Client: Which surface does this minibinder cover on its target, the lipid/polyisoprenoid-binding YceI-like domain-containing protein from Pseudomonadota?

The target sequence is: MAKELKFAALALLMAPGLALADCFRADQENGRIEFTGVAEGSRFSGEFGEFTVSICMDGRDLATAGIEVVIQTASADTGNEDRDSELLGENFFHVEEYPEATWESGEIRADGEAFVAEGKLELRGIEADQPVRLQISGDNPPVLSGSAEIMRLNWDVGIGEDFEDTDFIRNRVDLQFELRLQPYSKG

The starting binder, 68 residues long, is: LNLNEAEKKMLKGYILALIQFQAGFKRVSDHMIKYGDDSKDMQQDRNFYAMLIKVQKRRIKKLIEENQ

Predicted starting complex, target first:
């Protein structure tokens, strides 16, 4: 009787009440994820029209953060329908086979006034390391902003005869984001 | 010139895409001339169509050469 009561009390202490981190969410309603590339020596830019970012951290300390990103690749929008059709096709995002791109943070370290998050990008079915530079500002709401340099050919984005040619399409794609974080509670 | 059914479908697709991109190139170029619009957005679209035209022409040429 006393032993079972002790184990029950200990189990209760071990199971519930460990909600210490603050969690937030952003999507296309309260944020932007933009990309910039170069094709035939000309800059082009676009954005993803459908995504979700989830972040949990202690207060506003990005070094403690866990971050998950999901982007619907079919939502890429460069303002030109013919360009967007090529981006959605088999030589680029191949959205019929790979509808989502995902990024998951690992270790996050301070770097001056910003942070560098190590992480894994899965894009076009290929998972590889992709660091992201992060910064958080503001109070209500917090704003998560930052950038990444993505070497697109590491994920087979833009393959085939002419598209692999980095003189025609630069390998580096610059990604930038600004996300107004909304508190996210379970339920 | 002997194309199987799959190659005929590919060739038709390449030609239709070429026509579409040539029309896009012309539409953008005509707009730029008519309104004197030399904005970066217009230049980017025109250059992108030029690239797509080049790609379709190479695809058509390759398909023909592989089947002669």
């Amino acid at each position: 009787m006393a032993k079972e009561l002790k184990f029950a009390a200990l189990a209760l202490l071990m199971a519930p009440g460990l909600a210490l981190a603050d969690c937030f969410r952003a999507d296309q309603e309260n944020g932007r994820i933009e990309f910039t590339g170069v094709a035939e020596g000309s800059r082009f830019s676009g954005e993803f029209g459908e995504f979700t970012v989830s972040i949990c951290m202690d207060g506003r300390d990005l070094a403690t953060a866990g971050i998950e990103v999901v982007i619907q690749t079919a939502s890429a929008d460069t303002g030109n329908e013919d360009r967007d059709s090529e981006l959605l096709g088999e030589n680029f995002f191949h959205v019929e086979e790979y509808p989502e791109a995902t990024w998951e943070s690992g270790e996050i370290r301070a770097d001056g006034e910003a942070f560098v998050a190590e992480g894994k990008l899965e894009l076009r079915g290929i998972e590889a390391d992709q660091p992201v530079r992060l910064q958080i500002s503001g109070d209500n709401p917090p704003v998560l902003s930052g950038s990444a340099e993505i070497m697109r050919l590491n994920w087979d984005v833009g393959i085939g005869e002419d598209f692999e040619d980095t003189d025609f399409i630069r390998n580096r794609v610059d990604l930038q984001f600004e996300l107004r974080l909304q508190p996210y509670s379970k339920g | 010139l002997n194309l199987n059914e799959a190659e005929k479908k590919m060739l038709k697709g390449y030609i239709l895409a070429l026509i579409q991109f040539q029309a896009g190139f012309k539409r953008v170029s005509d707009h730029m001339i008519k309104y004197g619009d030399d904005s970066k957005d217009m230049q980017q679209d025109r250059n992108f169509y030029a690239m797509l035209i080049k790609v379709q022409k190479r695809r058509i040429k390759k398909l023909i050469e592989e089947n002669q």

Consultant: It covers a patch of strand, helix and loops, where acidic side chains surround a few hydrophobic ones. The binder meets it mainly with its second helix. All structures and outcomes here are computed rather than measured, reflecting how a structure prediction model rates each variant's interface.

Client: Each step modifies the incumbent, the best binder so far. What does Arg58His, in the second helix, do?

Consultant: The model makes it less likely to bind. Arg58 lies against target Asp162 and forms a salt bridge with it. Histidine is shorter and mostly neutral, so it probably cannot keep that pairing, though the variant has no reliable pose to inspect.

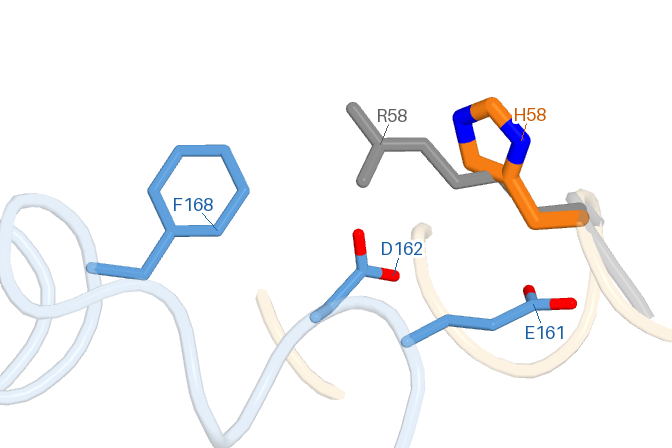
Arg58His is overlaid on the earlier pose, with the old side chain gray, the new one orange, and target Glu161, Asp162 and Phe168 blue. Throughout, dashed lines are the polar contacts of just the one model drawn; the discussion ignores those that don't recur across predictions.

Client: And Gln20Asn, in the first helix?

Consultant: Predicted binding is about as likely as before. The shorter amide keeps the hydrogen bond to target Asp82 and gives up glutamine's packing against it, apparently at little cost. The starting design remains the incumbent.

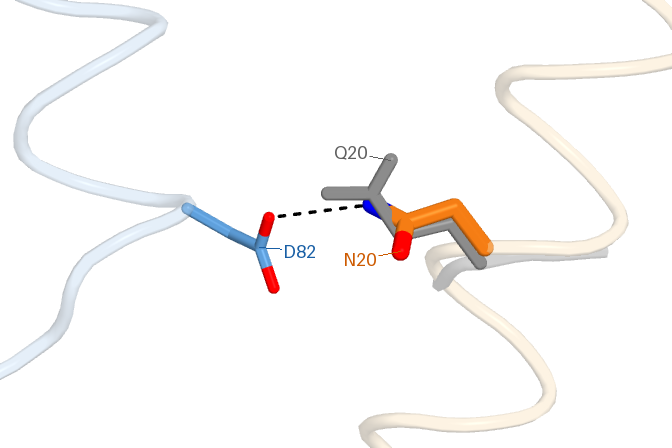
Gln20Asn is shown beside target Asp82.

Client: What about Lys54Met, in the second helix?

Consultant: Binding becomes less likely, by the model. Lys54 forms a salt bridge with target Glu40. Methionine's placement is uncertain, but it offers similar length without the charge, which suggests that the charge matters.

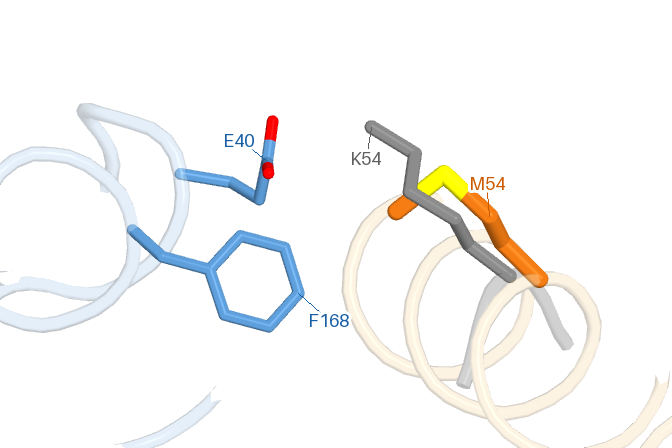
Lys54Met appears with target Glu40 and Phe168.

Client: How does Gln20His fare?

Consultant: This variant is predicted more likely to bind, and becomes the incumbent. Like glutamine, histidine hydrogen-bonds to target Asp82 and rests against it, and binder Phe48 now touches that aspartate too. The rigid ring may help the two helices settle around it.

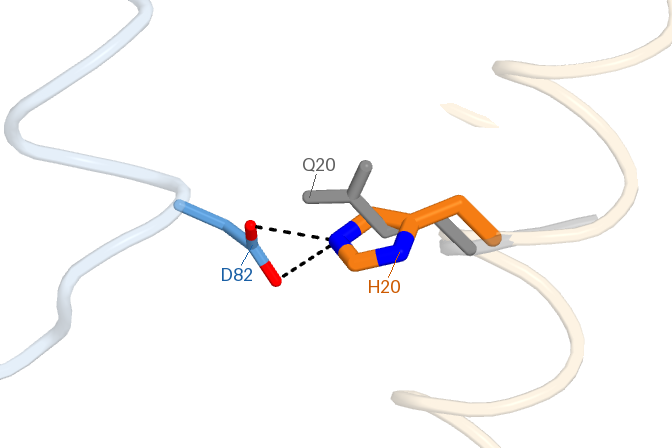
Gln20His is drawn next to target Asp82.

Client: With His20 in place, what comes of Leu52Gln in the second helix?

Consultant: The modelled likelihood of binding falls sharply. In the incumbent, Leu52 nestles against target Glu86 and Phe163. The variant cannot be placed reliably, but a polar amide is presumably a poor partner for the phenyl ring.

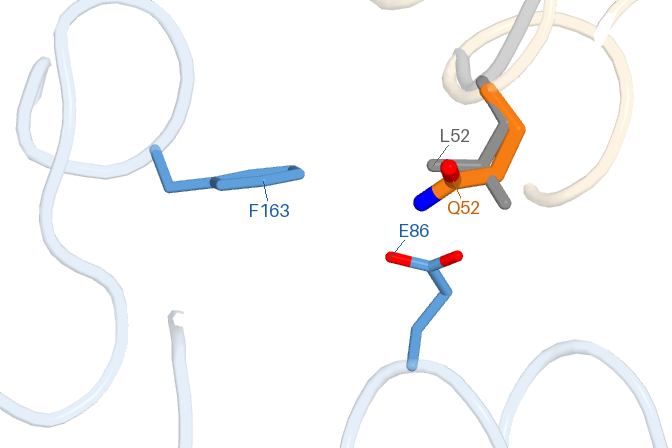
Leu52Gln is laid onto the earlier pose near target Glu86 and Phe163.

Client: And Phe48Tyr, a turn earlier on that helix?

Consultant: It is far less likely to bind, by the model. Phe48 lies against Asp82 and Arg83 on the target's helix. Tyrosine adds only a hydroxyl, yet leaves no trustworthy pose, so that group may lack room or a hydrogen-bond partner.

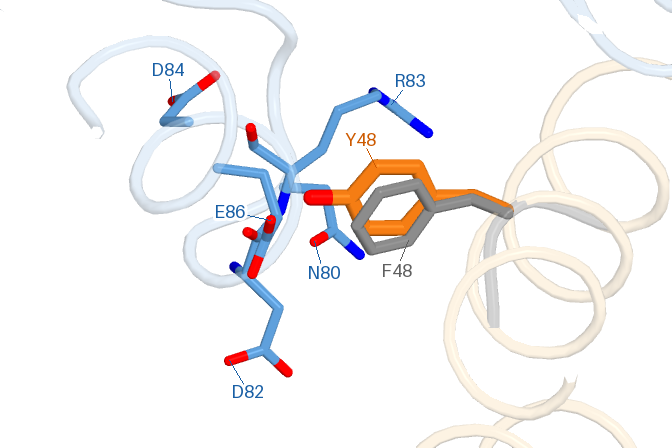
Phe48Tyr is overlaid on the earlier pose among target Asn80, Asp82, Arg83 and Glu86.

Client: What does Phe48Glu do at the same position?

Consultant: The model also rates this far less likely to bind, and the docking is unresolved. Glutamate could in principle pair with target Arg83, but losing the ring and bringing negative charge near target Asp82 and Glu86 probably outweighs that.

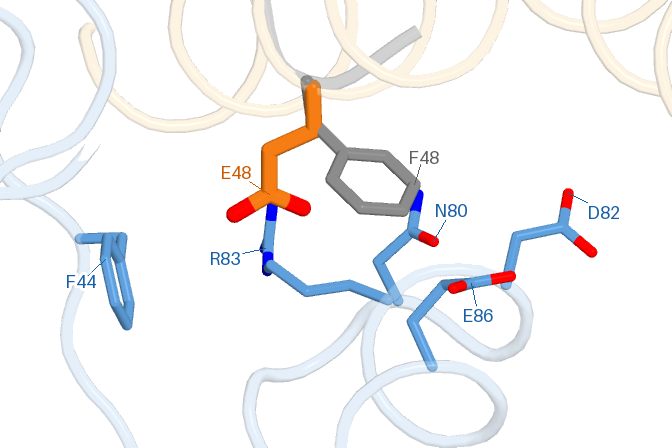
Phe48Glu is laid onto the earlier pose by target Phe44, Asp82, Arg83 and Glu86.

Client: How about Asp45Tyr, also in the second helix?

Consultant: Predicted binding becomes much less likely. Asp45 touches and hydrogen-bonds to target Asn80 while forming a salt bridge with target Arg83. A bulky, neutral ring seems unable to fill those roles, although its own contacts are uncertain.

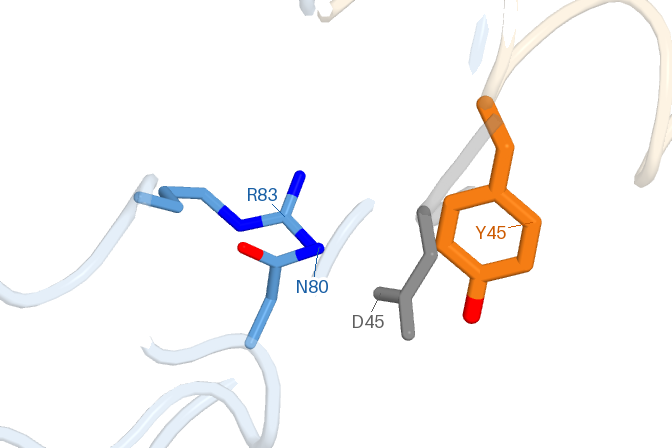
Asp45Tyr is shown with target Asn80 and Arg83.

Client: What happens with Lys40Asp, near the start of the second helix?

Consultant: By the model it is more likely to bind, so Asp40 joins His20 in the incumbent. Neither residue makes a steady target contact at this step, so contacts do not explain the gain. One possibility is that aspartate stabilizes the helix's amino end, where negative charge is generally favorable.

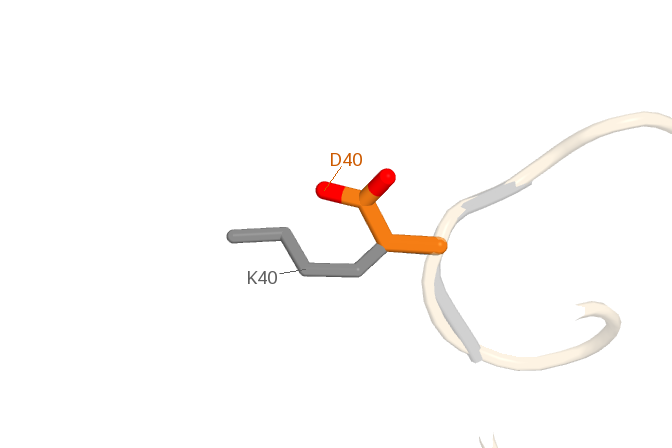
Lys40Asp is shown with no target residue close enough to draw.

Client: On that background, what does His20Asn give?

Consultant: A design less likely to bind, according to the model, so His20 stays. Asparagine keeps the hydrogen bond to target Asp82 but loses the packing. Since glutamine also packs there and only ties with asparagine, the advantage seems particular to histidine's ring.

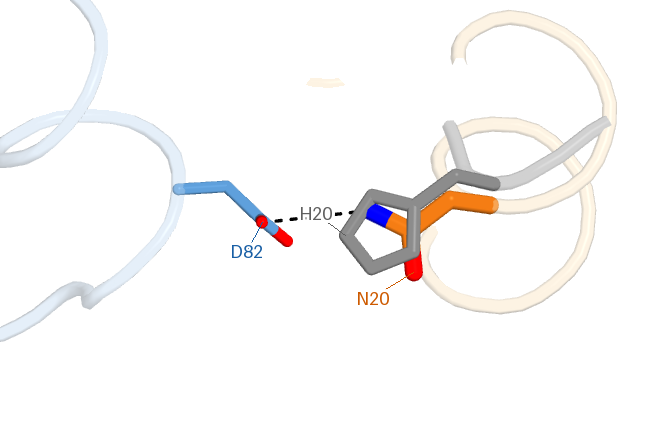
His20Asn appears beside target Asp82.

Client: How does Phe48Tyr behave now that the binder has Asp40?

Consultant: Again the model finds binding far less likely. Phe48 still leans on target Asp82 and Arg83, while the tyrosine variant has no dependable placement. The repeat strengthens the inference that the hydroxyl fits poorly.

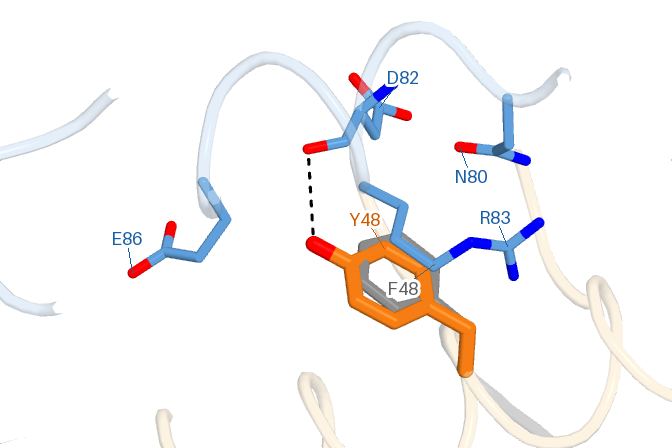
Phe48Tyr is drawn among target Asn80, Asp82, Arg83 and Glu86.

Client: And Arg59Val, farther along the second helix?

Consultant: Its predicted chance of binding drops steeply. In the incumbent, Arg59 lies along target Asp162 and pairs with its charge. The variant's pose is unsettled, but valine plausibly lacks both the reach and the charge, and it also favors helices less.

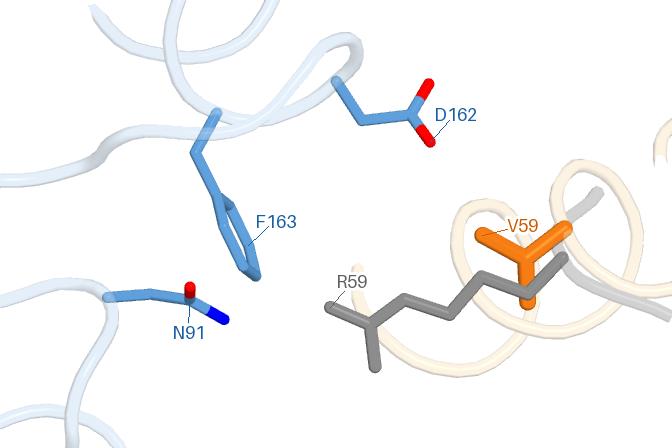
Arg59Val is shown near target Asn91, Asp162 and Phe163.

Client: What about Met51Glu, in the middle of that helix?

Consultant: That substitution makes modelled binding far less likely. Met51 fits against target Glu40 and Phe168. Glutamate would put a negative charge beside an acid and a hydrophobic ring, which may be why no convincing complex emerges.

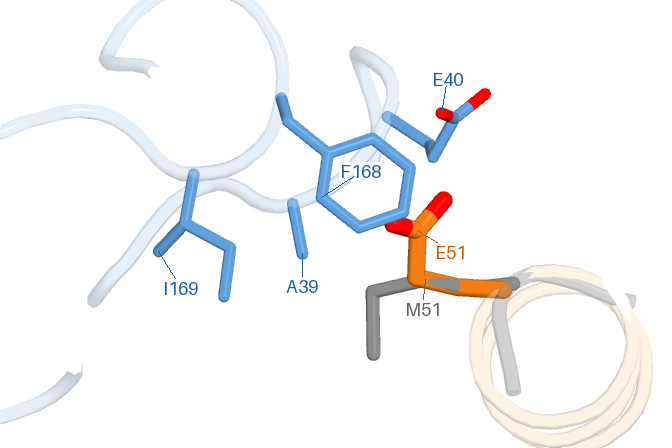
Met51Glu is overlaid on the earlier pose with target Ala39, Glu40, Phe168 and Ile169.

Client: What does Arg58Lys do?

Consultant: The predicted likelihood is essentially unchanged, and the incumbent keeps arginine. Lysine preserves the salt bridge to target Asp162. Together with the histidine result, this suggests that position 58 needs a long, positive side chain, and either will serve.

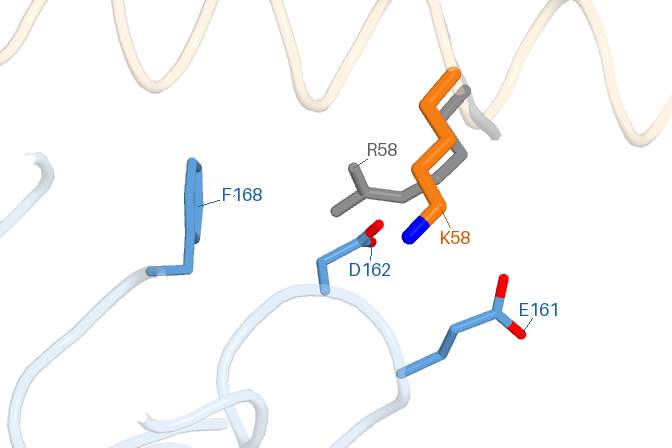
Arg58Lys appears with target Glu161, Asp162 and Phe168.

Client: And Val55Lys, a turn back along the helix?

Consultant: The model judges it much less likely to bind. Val55 tucks against target Asp162, Phe163 and Phe168. Lysine gives no clear pose; despite the nearby acid, a long, charged chain probably suits the two aromatic rings badly.

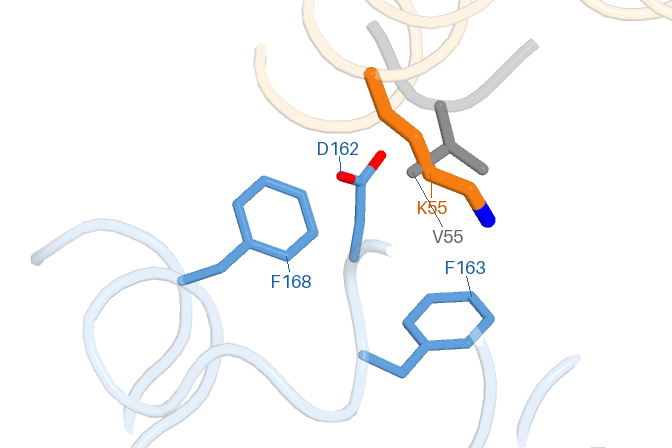
Val55Lys is drawn with target Asp162, Phe163 and Phe168.

Client: How does Glu65Asp, near the binder's carboxyl end, compare?

Consultant: It is about equally likely to bind in the model, and is not kept. Neither acid touches the target consistently, so shortening the side chain presumably leaves the interface alone.

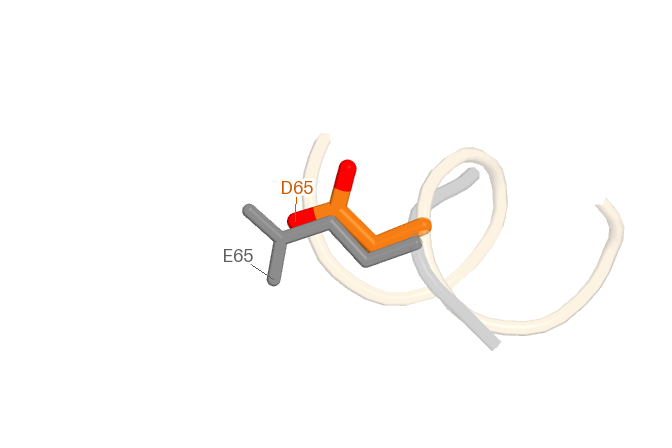
Glu65Asp is shown with no target residue in drawing range.

Client: What about Gln22Met, in the first helix?

Consultant: The prediction stays level, and Gln22 remains. Neither side chain has a lasting target contact, which may explain why polar and hydrophobic residues are both tolerated.

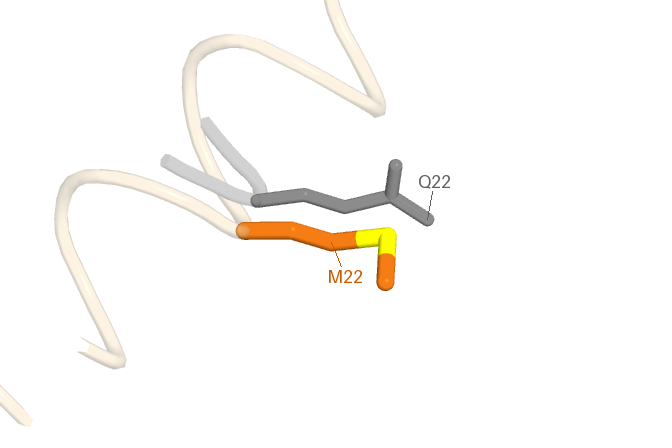
Gln22Met appears without any target residue near enough to include.

Client: And Leu52Met?

Consultant: By the model this is far more likely to bind, and it becomes the incumbent. Methionine touches target Glu86 and Phe163, just as leucine does. Elsewhere, binder Gln44 gains a backbone hydrogen bond with target Arg83 and loses its bond to the backbone of target Arg43, while binder Phe21 leaves target Asp82. A flexible chain that stays hydrophobic, unlike glutamine, may let the binder seat better, though the contacts alone do not explain so large a gain.

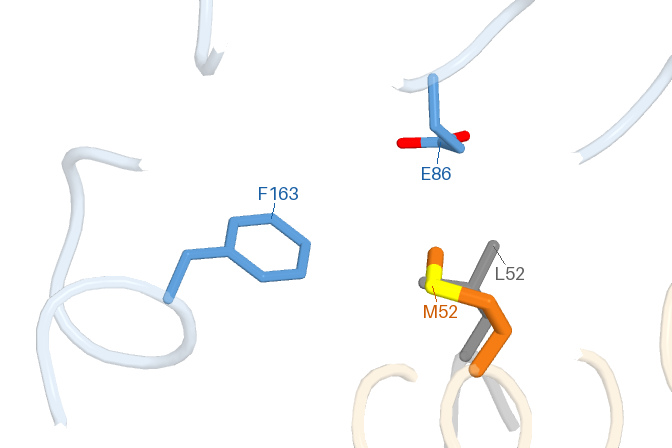
Leu52Met is shown against target Glu86 and Phe163.

Client: Which design ranks best overall?

Consultant: The one carrying Gln20His, Lys40Asp and Leu52Met. It is predicted far more likely to bind than the start, with a confidently modelled interface in which its Asp40 now forms a salt bridge with target Arg43.

Its sequence is: LNLNEAEKKMLKGYILALIHFQAGFKRVSDHMIKYGDDSDDMQQDRNFYAMMIKVQKRRIKKLIEENQ

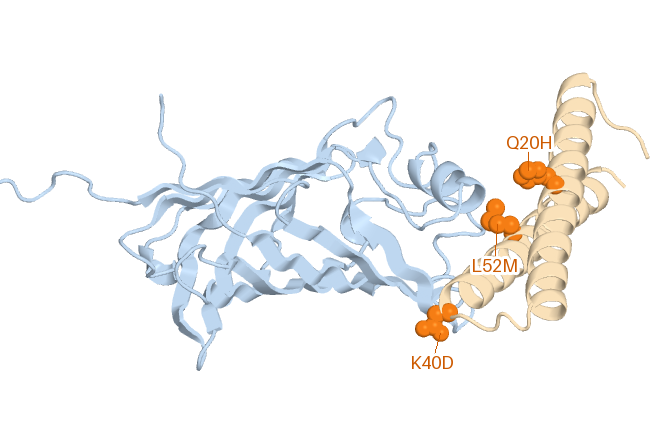
The whole final complex shows the target in pale blue and the binder in pale orange, with the side chains that differ from the start as orange spheres.

Client: So what does this target want from a binder?

Consultant: The predictions favor a hydrophobic stripe along the binder's second helix. Phe48 lies against target Asp82, Arg83 and Glu86, while Met51, Met52 and Val55 together cover target Phe163, Phe168 and Ile169. At position 52, methionine is preferred to leucine.

Around that stripe, they favor complementary charges: binder Asp45 for target Arg83, Lys54 for target Glu40, and Arg59 plus arginine or lysine at 58 for target Asp162. Histidine is the best residue tried at 20, facing target Asp82, and aspartate outranks lysine at 40. Binder Gln44, Asn47, Tyr49 and Lys62 add polar contacts, but no substitution tests them.

The predictions argue against polar or charged residues in the stripe, even a hydroxyl on Phe48, and against removing the charges at 45, 54, 58 or 59. Binder positions 22 and 65, which lack steady target contacts, appear indifferent to the substitutions tried.